Designing a nanobody against the peptidase HycI

The target is the hydrogenase maturation peptidase HycI from a Candidatus Bathyarchaeota archaeon.

Target sequence: MNWEDGDLRSALRSWLRGAERVVVAGIGSPLRRDDYIGVKIVKDLENLRALPRDRILLIECGTVPENFTKTIGNFKPTHILLIDAALLNLPPGSTRLIKPDEIGGIAVSTHTLPLNILCRYLTEVTNAKIALLGVQPKDISLGEGMSEELTKTAARLERLIMDILSML

Starting nanobody, numbered sequentially rather than by an antibody scheme: EVQLVESGGGLVQAGGSLRLSCAASGSNFISVYQRWYRQAPGKQRELVASILGESGTHYVDSVKGRFTISRDNAENTLYLQMNSLKPEDTAVYYCWDLVLLNGQREYWGQGTQVTVSS

Predicted structure:
């Protein structure tokens, strides 16, 4: 059963309380179908050019988020939102806001550094609050193009993120 | 399993330098996140420096600009170059290594003494 948008919106607003400088980092592979969703969302947000860029940093990390730790640190964020496909054991498109201590083993992305370790490091160097916006994929096999379900989810999440972050 | 062995400690005059090494040994492991800690007499163990992968480095304020963490992947060895040493740097220094070895595992070295005389 999917979270309703209201529950996710409430979780994001609560987590972002006190936010001043926010990084939104998209993780995933364009070569693994729905695994692309994190990068797709961030790319779409960048193209809209509607967010205040002096307080919001958008990063397309691909499969190597560890290569962006200096960029993130230099921005001096109060909050870091990671977006990635996650194995939630829920219907495709289901989305959860996940804290760093719950990340282990659920992130799907094909990168060499486990995401929970990256979060431990980023917390150490930035002292920012970190969360994963994890999206349940339908299909992460080799190939380009996201499923219809995840394409619709991406559009919904982009609108939600835009609404919440434009108020910073 | 993985064993960590520190070396390079000793007695040094204030203003001097030391280079600590931490050699990791074992089979089928990959070091992904490494730290140096120190513990002065009567104090709690504290973080000194950390390294993520090959180049993501972080230092506590008290050592920034004086200490440099680095690693040699070919030798599986972590280093701490300590310059401009002060008496307050006197402590037992420990390496810590988070490895991938059939899961995520954390290992500690046994420590090496650094004593900085005034």
């Amino acid at each position: 059963m999917n979270w309703e948008d209201g529950d996710l919106r409430s979780a994001l607003r609560s987590w972002l309380r006190g936010a001043e400088r926010v990084v939104v980092a998209g993780i995933g592979s364009p070569l693994r179908r729905d695994d692309y969703i994190g990068v797709k969302i961030v790319k779409d947000l960048e193209n809209l050019r509607a967010l205040p860029r002096d307080r919001i940093l958008l990063i397309e990390c691909g499969t190597v988020p560890e290569n962006f730790t200096k960029t993130i640190g230099n921005f001096k964020p109060t909050h870091i939102l990671l977006i990635d496909a996650a194995l939630l054991n829920l219907p495709p498109g289901s989305t959860r806001l996940i804290k760093p201590d719950e990340i282990g083993g659920i992130a799907v992305s094909t990168h060499t550094l486990p995401l929970n370790i990256l979060c431990r490091y980023l917390t150490e160097v930035t002292n920012a609050k970190i969360a994963l916006l994890g999206v349940q994929p339908k299909d992460i096999s080799l190939g380009e193009g996201m499923s219809e379900e995840l394409t619709k989810t991406a559009a919904r999440l982009e609108r939600l993120i835009m609404d919440i972050l434009s108020m910073l | 399993e993985v064993q960590l062995v520190e070396s390079g400690g000793g007695l040094v005059q204030a203003g001097g330098s030391l280079r600590l090494s931490c050699a990791a040994s074992g089979s089928n492991f990959i070091s992904v996140y490494q730290r140096w800690y120190r513990q002065a007499p009567g104090k709690q163990r504290e973080l000194v420096a950390s390294i993520l992968g090959e180049s993501g480095t972080h230092y506590v304020d008290s050592v920034k600009g004086r200490f440099t963490i680095s690693r040699d992947n070919a030798e599986n060895t972590l280093y701490l170059q300590m310059n401009s040493l002060k008496p307050e740097d006197t402590a037992v220094y420990y390496c810590w290594d988070l490895v991938l070895l059939n899961g995520q595992r954390e290992y500690w070295g046994q420590g090496t003494q650094v004593t900085v005389s005034s």

All structures and binding effects described here are computed predictions, and none is a measurement.

Trial 1 makes the substitution L98F in CDR3, and the variant ranks far worse than the starting design, the first incumbent. The binder's Leu98 rests against Ile117 on a target helix. With phenylalanine there, the complex cannot be modelled reliably. Both side chains are hydrophobic, so the rigid ring may simply fit less well than leucine.

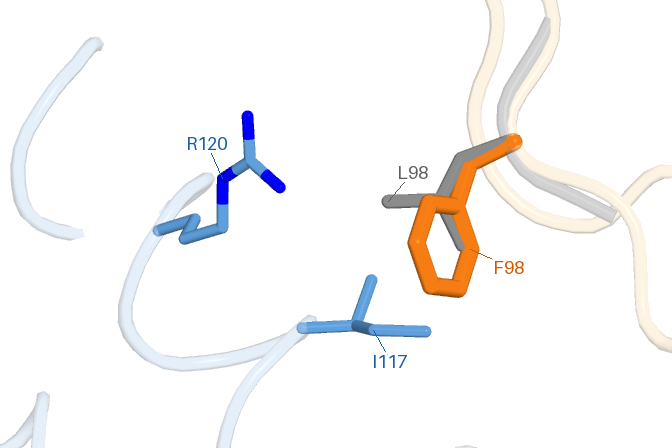
L98F near target Ile117 and Arg120, overlaid on the incumbent's pose, with the old side chain gray, the new one orange and target residues blue. Only one of the repeated predictions is pictured each time, with dashes for its possible hydrogen bonds; only those that persist from model to model count as bonds in the text.

Trial 2 combines L52W and H58Y in CDR2 and scores far below the incumbent. The binder's Leu52 lies against target Leu113 and Tyr121, while its His58 touches target Val125. Both replacements are larger, and the variant has no dependable binding position. Crowding is plausible, but either substitution could be responsible.

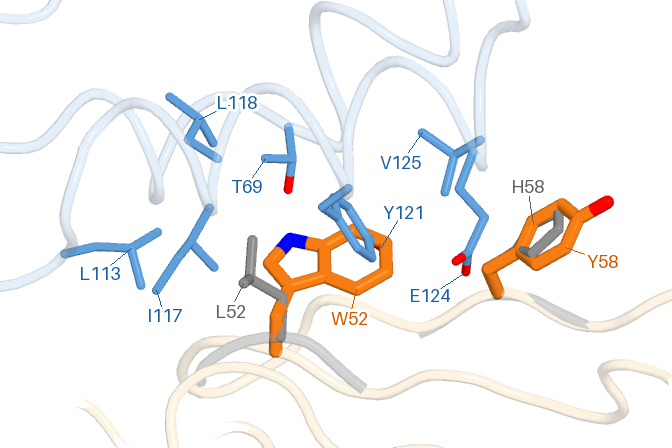
L52W and H58Y overlaid on the incumbent's pose, with target Leu113, Tyr121 and Val125 among the residues drawn.

With L52D and G56E, trial 3 is predicted to bind much more weakly. In the incumbent, Leu52 makes nonpolar contacts and the backbone of Gly56 hydrogen-bonds to target Tyr121. The variant's placement is uncertain. Burying aspartate beside target Leu113 would probably be costly, since a charge gives up its water there for little return, though the pair does not isolate this effect.

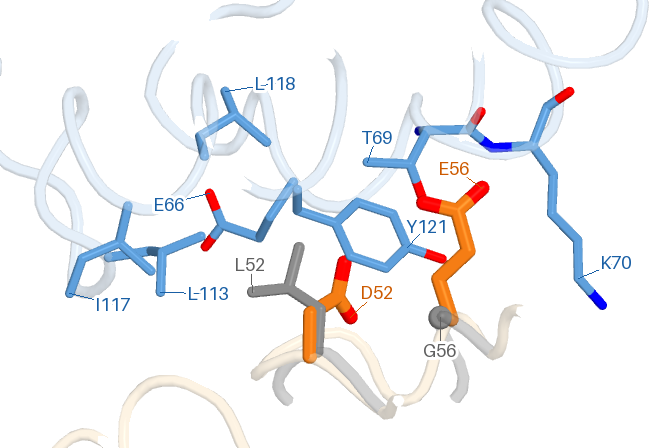
L52D and G56E superimposed on the incumbent's pose, near target Thr69, Leu113 and Tyr121.

Trial 4 pairs H58Y with Q104E and is greatly inferior by the score. Besides altering the contact with target Val125, it replaces a CDR3 glutamine that hydrogen-bonds to target Asn116 and leans on Ile117. Glutamate has a similar shape but is charged and cannot donate a side-chain hydrogen bond. No trustworthy complex emerges, and neither change can be singled out.

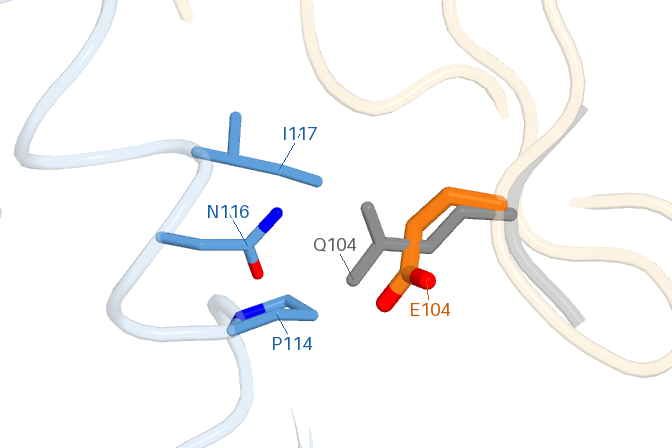
Q104E overlaid on the incumbent's pose, beside target Pro114, Asn116 and Ile117.

Trial 5 tests L52F alone, and it ranks worse. Phenylalanine keeps the hydrophobic character that suits target Leu113 and Tyr121, yet the model no longer places the binder with confidence. This suggests that shape matters at position 52 as well as hydrophobicity.

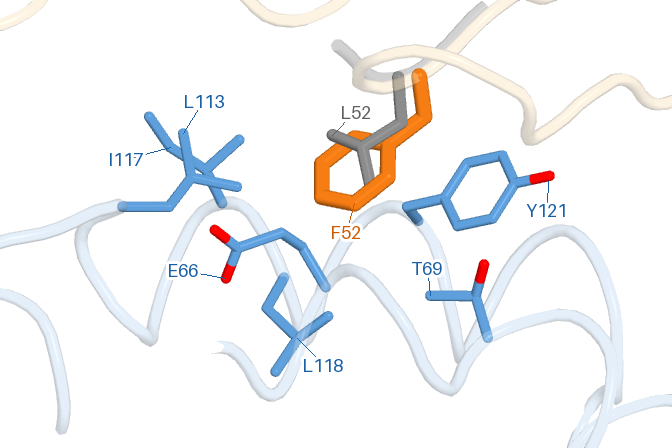
L52F among target residues including Leu113, Ile117, Leu118 and Tyr121.

In trial 6, L52V makes the modelled interaction much weaker. Valine is shorter than leucine and branches closer to the backbone, so it may fail to reach target Leu113 and Tyr121 in the same way. The predicted complex is too uncertain to confirm this.

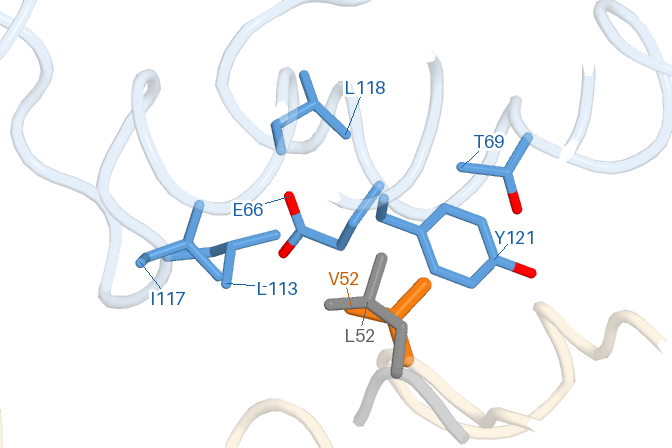
L52V with neighboring target residues, including Leu113 and Tyr121.

Trial 7 introduces S55T and G56D in CDR2 and scores far above the incumbent. The binder's Ser55 only grazes target Lys70, and Thr55 makes no lasting contact. Asp56 keeps glycine's backbone hydrogen bond to target Tyr121, lies against that residue, and adds hydrogen bonds to both Thr69 and Tyr121. The binder's His58 also gains a hydrogen bond to target Glu124. A carboxylate suits the hydroxyl groups of threonine and tyrosine, so the contacts point toward Asp56, although a contribution from Thr55 cannot be excluded. Both substitutions pass into the new incumbent.

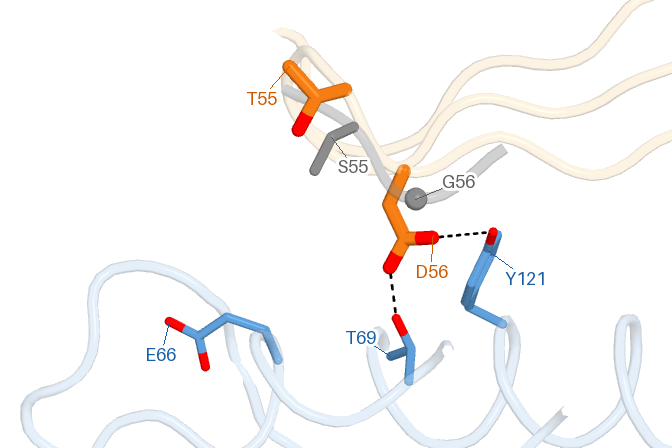
G56D and S55T beside target Glu66, Thr69 and Tyr121.

Trial 8 lengthens the new acidic side chain with D56E, and the variant is inferior by the score. Glu56 still hydrogen-bonds to target Thr69 and keeps its backbone bond and packing with Tyr121, but the side-chain hydrogen bond to Tyr121 disappears. The charge is unchanged, so aspartate's advantage probably lies in a length that serves both partners at once. Asp56 stays.

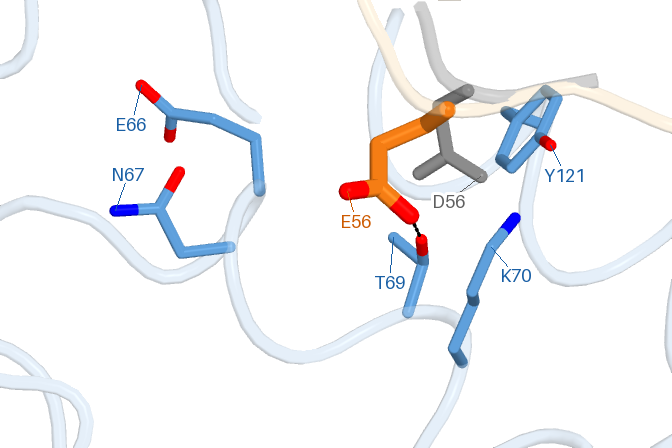
D56E near target Thr69, Lys70 and Tyr121.

V32I in CDR1 and L98K in CDR3 make up trial 9, which ranks far worse. In this incumbent, Val32 just brushes target Leu113 and Ile117, and Leu98 sits against Ile117. The variant finds no reliable arrangement on the target. Lysine would bring a positive charge to a nonpolar contact near target Arg120, a likely penalty, but the added bulk of Ile32 may also matter.

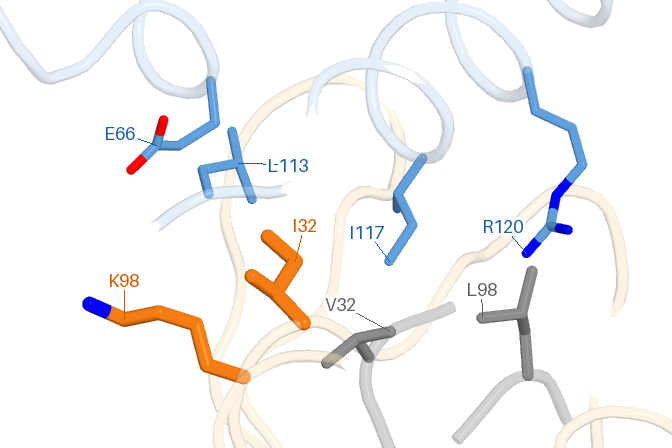
V32I and L98K with target Glu66, Leu113, Ile117 and Arg120.

Trial 10 makes the CDR2 substitution G53L and is predicted to bind more tightly. Gly53 has no persistent contact with the target, whereas Leu53 reaches Glu66 and the loop residue Leu113. Elsewhere, the binder's Val32 settles against Leu113, its Trp96 against Arg120 and its Asp56 against Thr69, while Asp56 gives up its backbone bond to Tyr121. Leucine appears to fill unused space and extend the nonpolar contact around target Leu113. This variant becomes the incumbent.

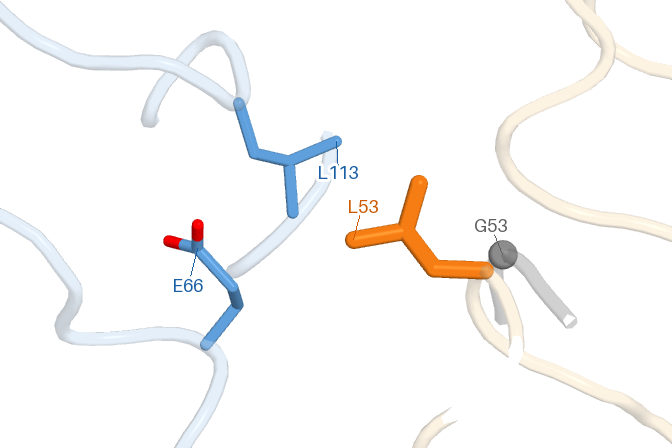
G53L beside target Glu66 and Leu113.

Trial 11, with Y33R in CDR1 and S50G in CDR2, scores far below the incumbent. The binder's Tyr33 lies against target Ile117, Arg120 and Tyr121, and both Tyr33 and Ser50 hydrogen-bond to target Glu124. The substitutions remove both hydroxyl groups and the aromatic ring. Arginine could in principle pair with Glu124, but it might also be repelled by Arg120. With the complex poorly defined, these remain possibilities.

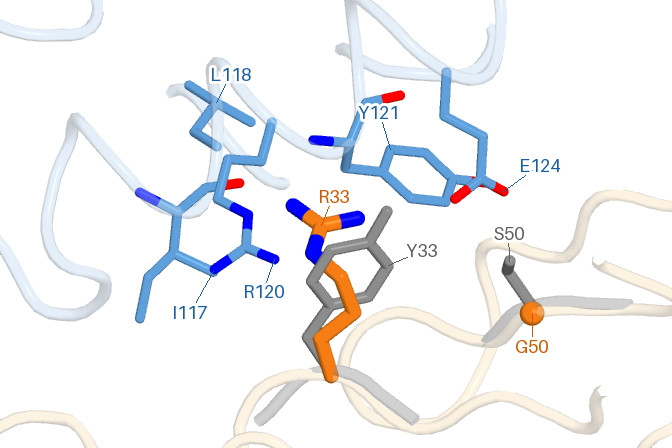
Y33R and S50G overlaid on the incumbent's pose, near target Ile117, Arg120, Tyr121 and Glu124.

In trial 12, L52W and H58K make the modelled interaction much weaker. Trp52 retains leucine's contacts with target Leu113 and Tyr121, adds Thr69, Ile117 and Leu118, and hydrogen-bonds to the backbone of Glu66. The binder's Leu100 also reaches Ile117. However, its Val32 and Tyr33 both lose Ile117, and Tyr33 loses Arg120. Lys58 keeps only target Val125, giving up histidine's contacts with Tyr121 and Glu124, including the hydrogen bond to Glu124. The large indole may gain its contacts at its neighbors' expense, though the losses at position 58 could matter as much.

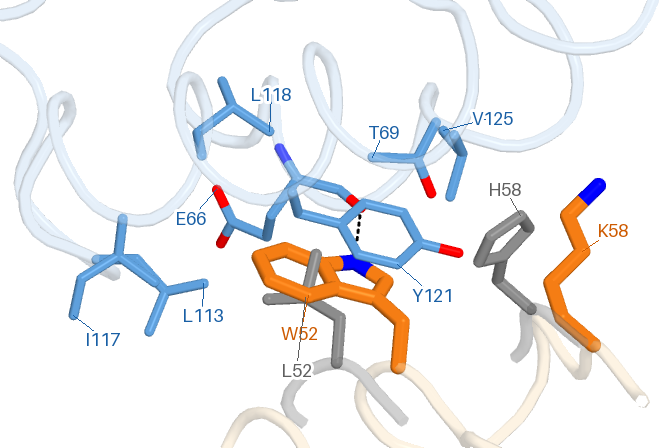
L52W and H58K with target residues including Glu66, Leu113, Ile117, Tyr121 and Val125.

Trial 13 combines L53V and Q104I and is greatly inferior by the score. Valine shortens the side chain that reaches target Glu66 and Leu113. Isoleucine might suit target Ile117, but it cannot reproduce the side-chain hydrogen bonding that glutamine offers Asn116. The binder's position becomes uncertain, and the cost cannot be divided between the substitutions.

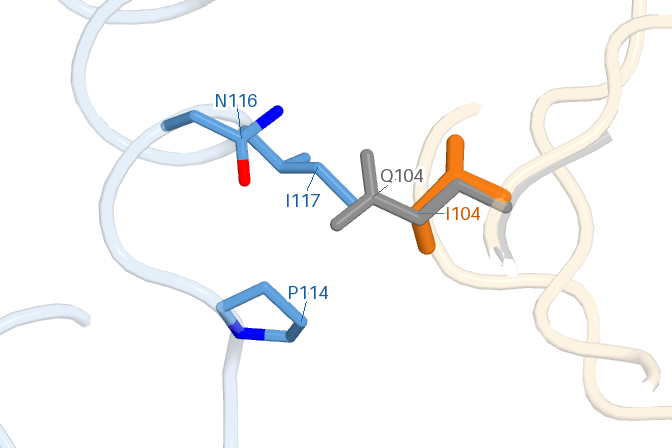
Q104I superimposed on the incumbent's pose, beside target Pro114, Asn116 and Ile117.

With Y33F and the CDR2 substitution T57R, trial 14 ranks worse. Phe33 preserves the ring contacts with target Ile117, Arg120 and Tyr121, but without a hydroxyl it loses the bond to Glu124. The binder's Thr57 makes a backbone hydrogen bond to Tyr121, whereas Arg57 only skims that residue. Either lost bond could account for the decline.

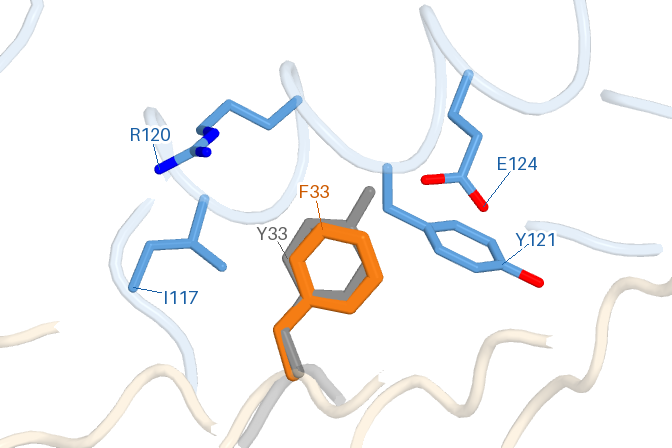
Y33F with target Ile117, Arg120, Tyr121 and Glu124.

Trial 15 makes Y33V and E106D, and the variant is predicted to bind much more weakly. Valine lacks both the ring and the hydroxyl of Tyr33. In CDR3, Glu106 forms a salt bridge with target Arg120, which the shorter aspartate may struggle to reach. No dependable structure shows which change matters more.

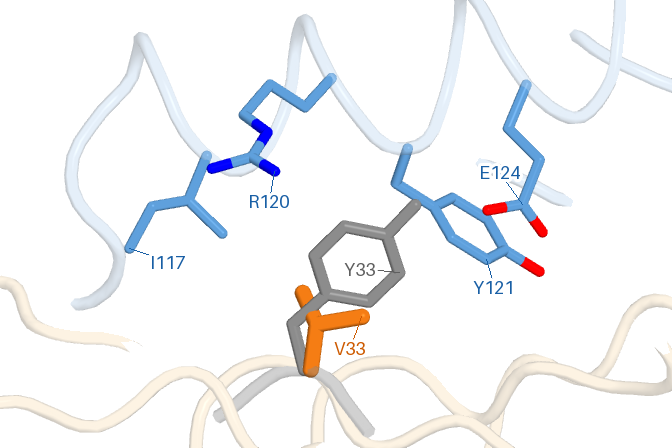
Y33V overlaid on the incumbent's pose, facing target Ile117, Arg120, Tyr121 and Glu124.

Trial 16 tests L52S, which scores far below the incumbent. Small, polar serine offers little surface to target Leu113 and Tyr121, and the binder is no longer placed reliably. Together with the phenylalanine and valine variants, this suggests that the site favors leucine's particular size and shape.

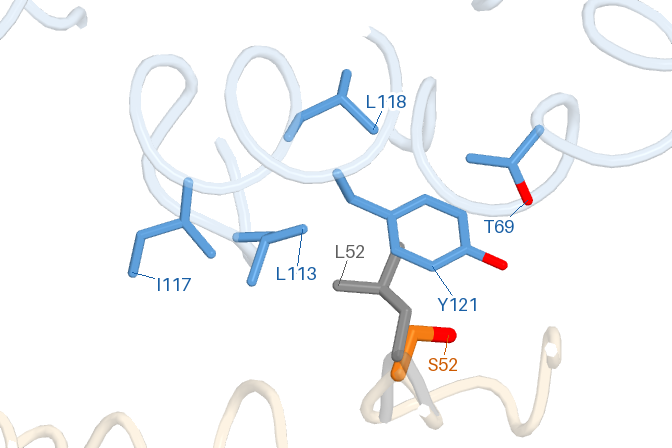
L52S overlaid on the incumbent's pose, near target Leu113, Ile117, Leu118 and Tyr121.

The best design overall is the incumbent from trial 10, carrying G53L, S55T and G56D, all in CDR2. It ranks far better than the starting nanobody, and its interface is predicted with confidence. In this model, Asp56 also forms a salt bridge with target Lys70.

Final sequence: EVQLVESGGGLVQAGGSLRLSCAASGSNFISVYQRWYRQAPGKQRELVASILLETDTHYVDSVKGRFTISRDNAENTLYLQMNSLKPEDTAVYYCWDLVLLNGQREYWGQGTQVTVSS

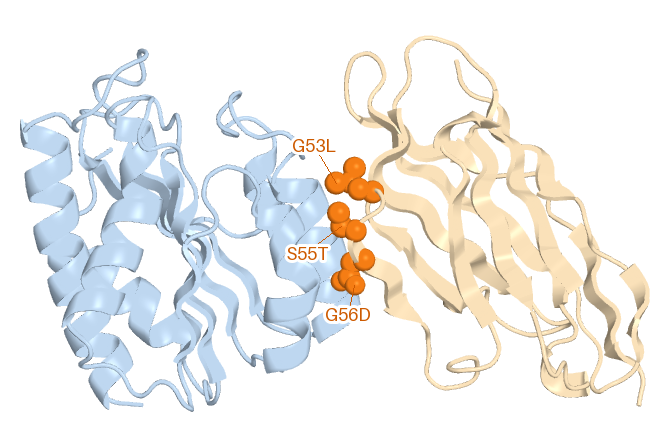
The whole final complex, with the target pale blue, the binder pale orange and the side chains that differ from the start as orange spheres.

Against this mostly helical site, the predictions favor a closely fitted aliphatic surface over target Leu113, Pro114 and Ile117, supplied by binder Val32, Leu52, Leu53, Leu98 and Leu100. Single substitutions support leucine at 52 over phenylalanine, valine or serine, at 53 over glycine, and at 98 over phenylalanine.

Around that surface, the predictions favor polar groups of the appropriate reach. Aspartate at binder position 56 engages target Thr69, Lys70 and Tyr121 and is preferred to glutamate. Binder Tyr33 lays its ring against the target helix and joins Arg35, Ser50 and His58 in bonding to target Glu124. The backbone of binder Thr57 bonds to target Tyr121, Gln104 bonds to Asn116, and Glu106 pairs with Arg120. Apart from position 56, these polar residues are tested only in pairs or not at all, so their individual importance is less certain.

The predictions argue against aromatic rings or smaller side chains at position 52, an aromatic ring at 98 and, more tentatively, charges within the nonpolar patch or the removal of hydrogen-bond partners for target Glu124. They favor keeping the existing contacts and adding well-matched side chains where the CDR2 glycines leave room.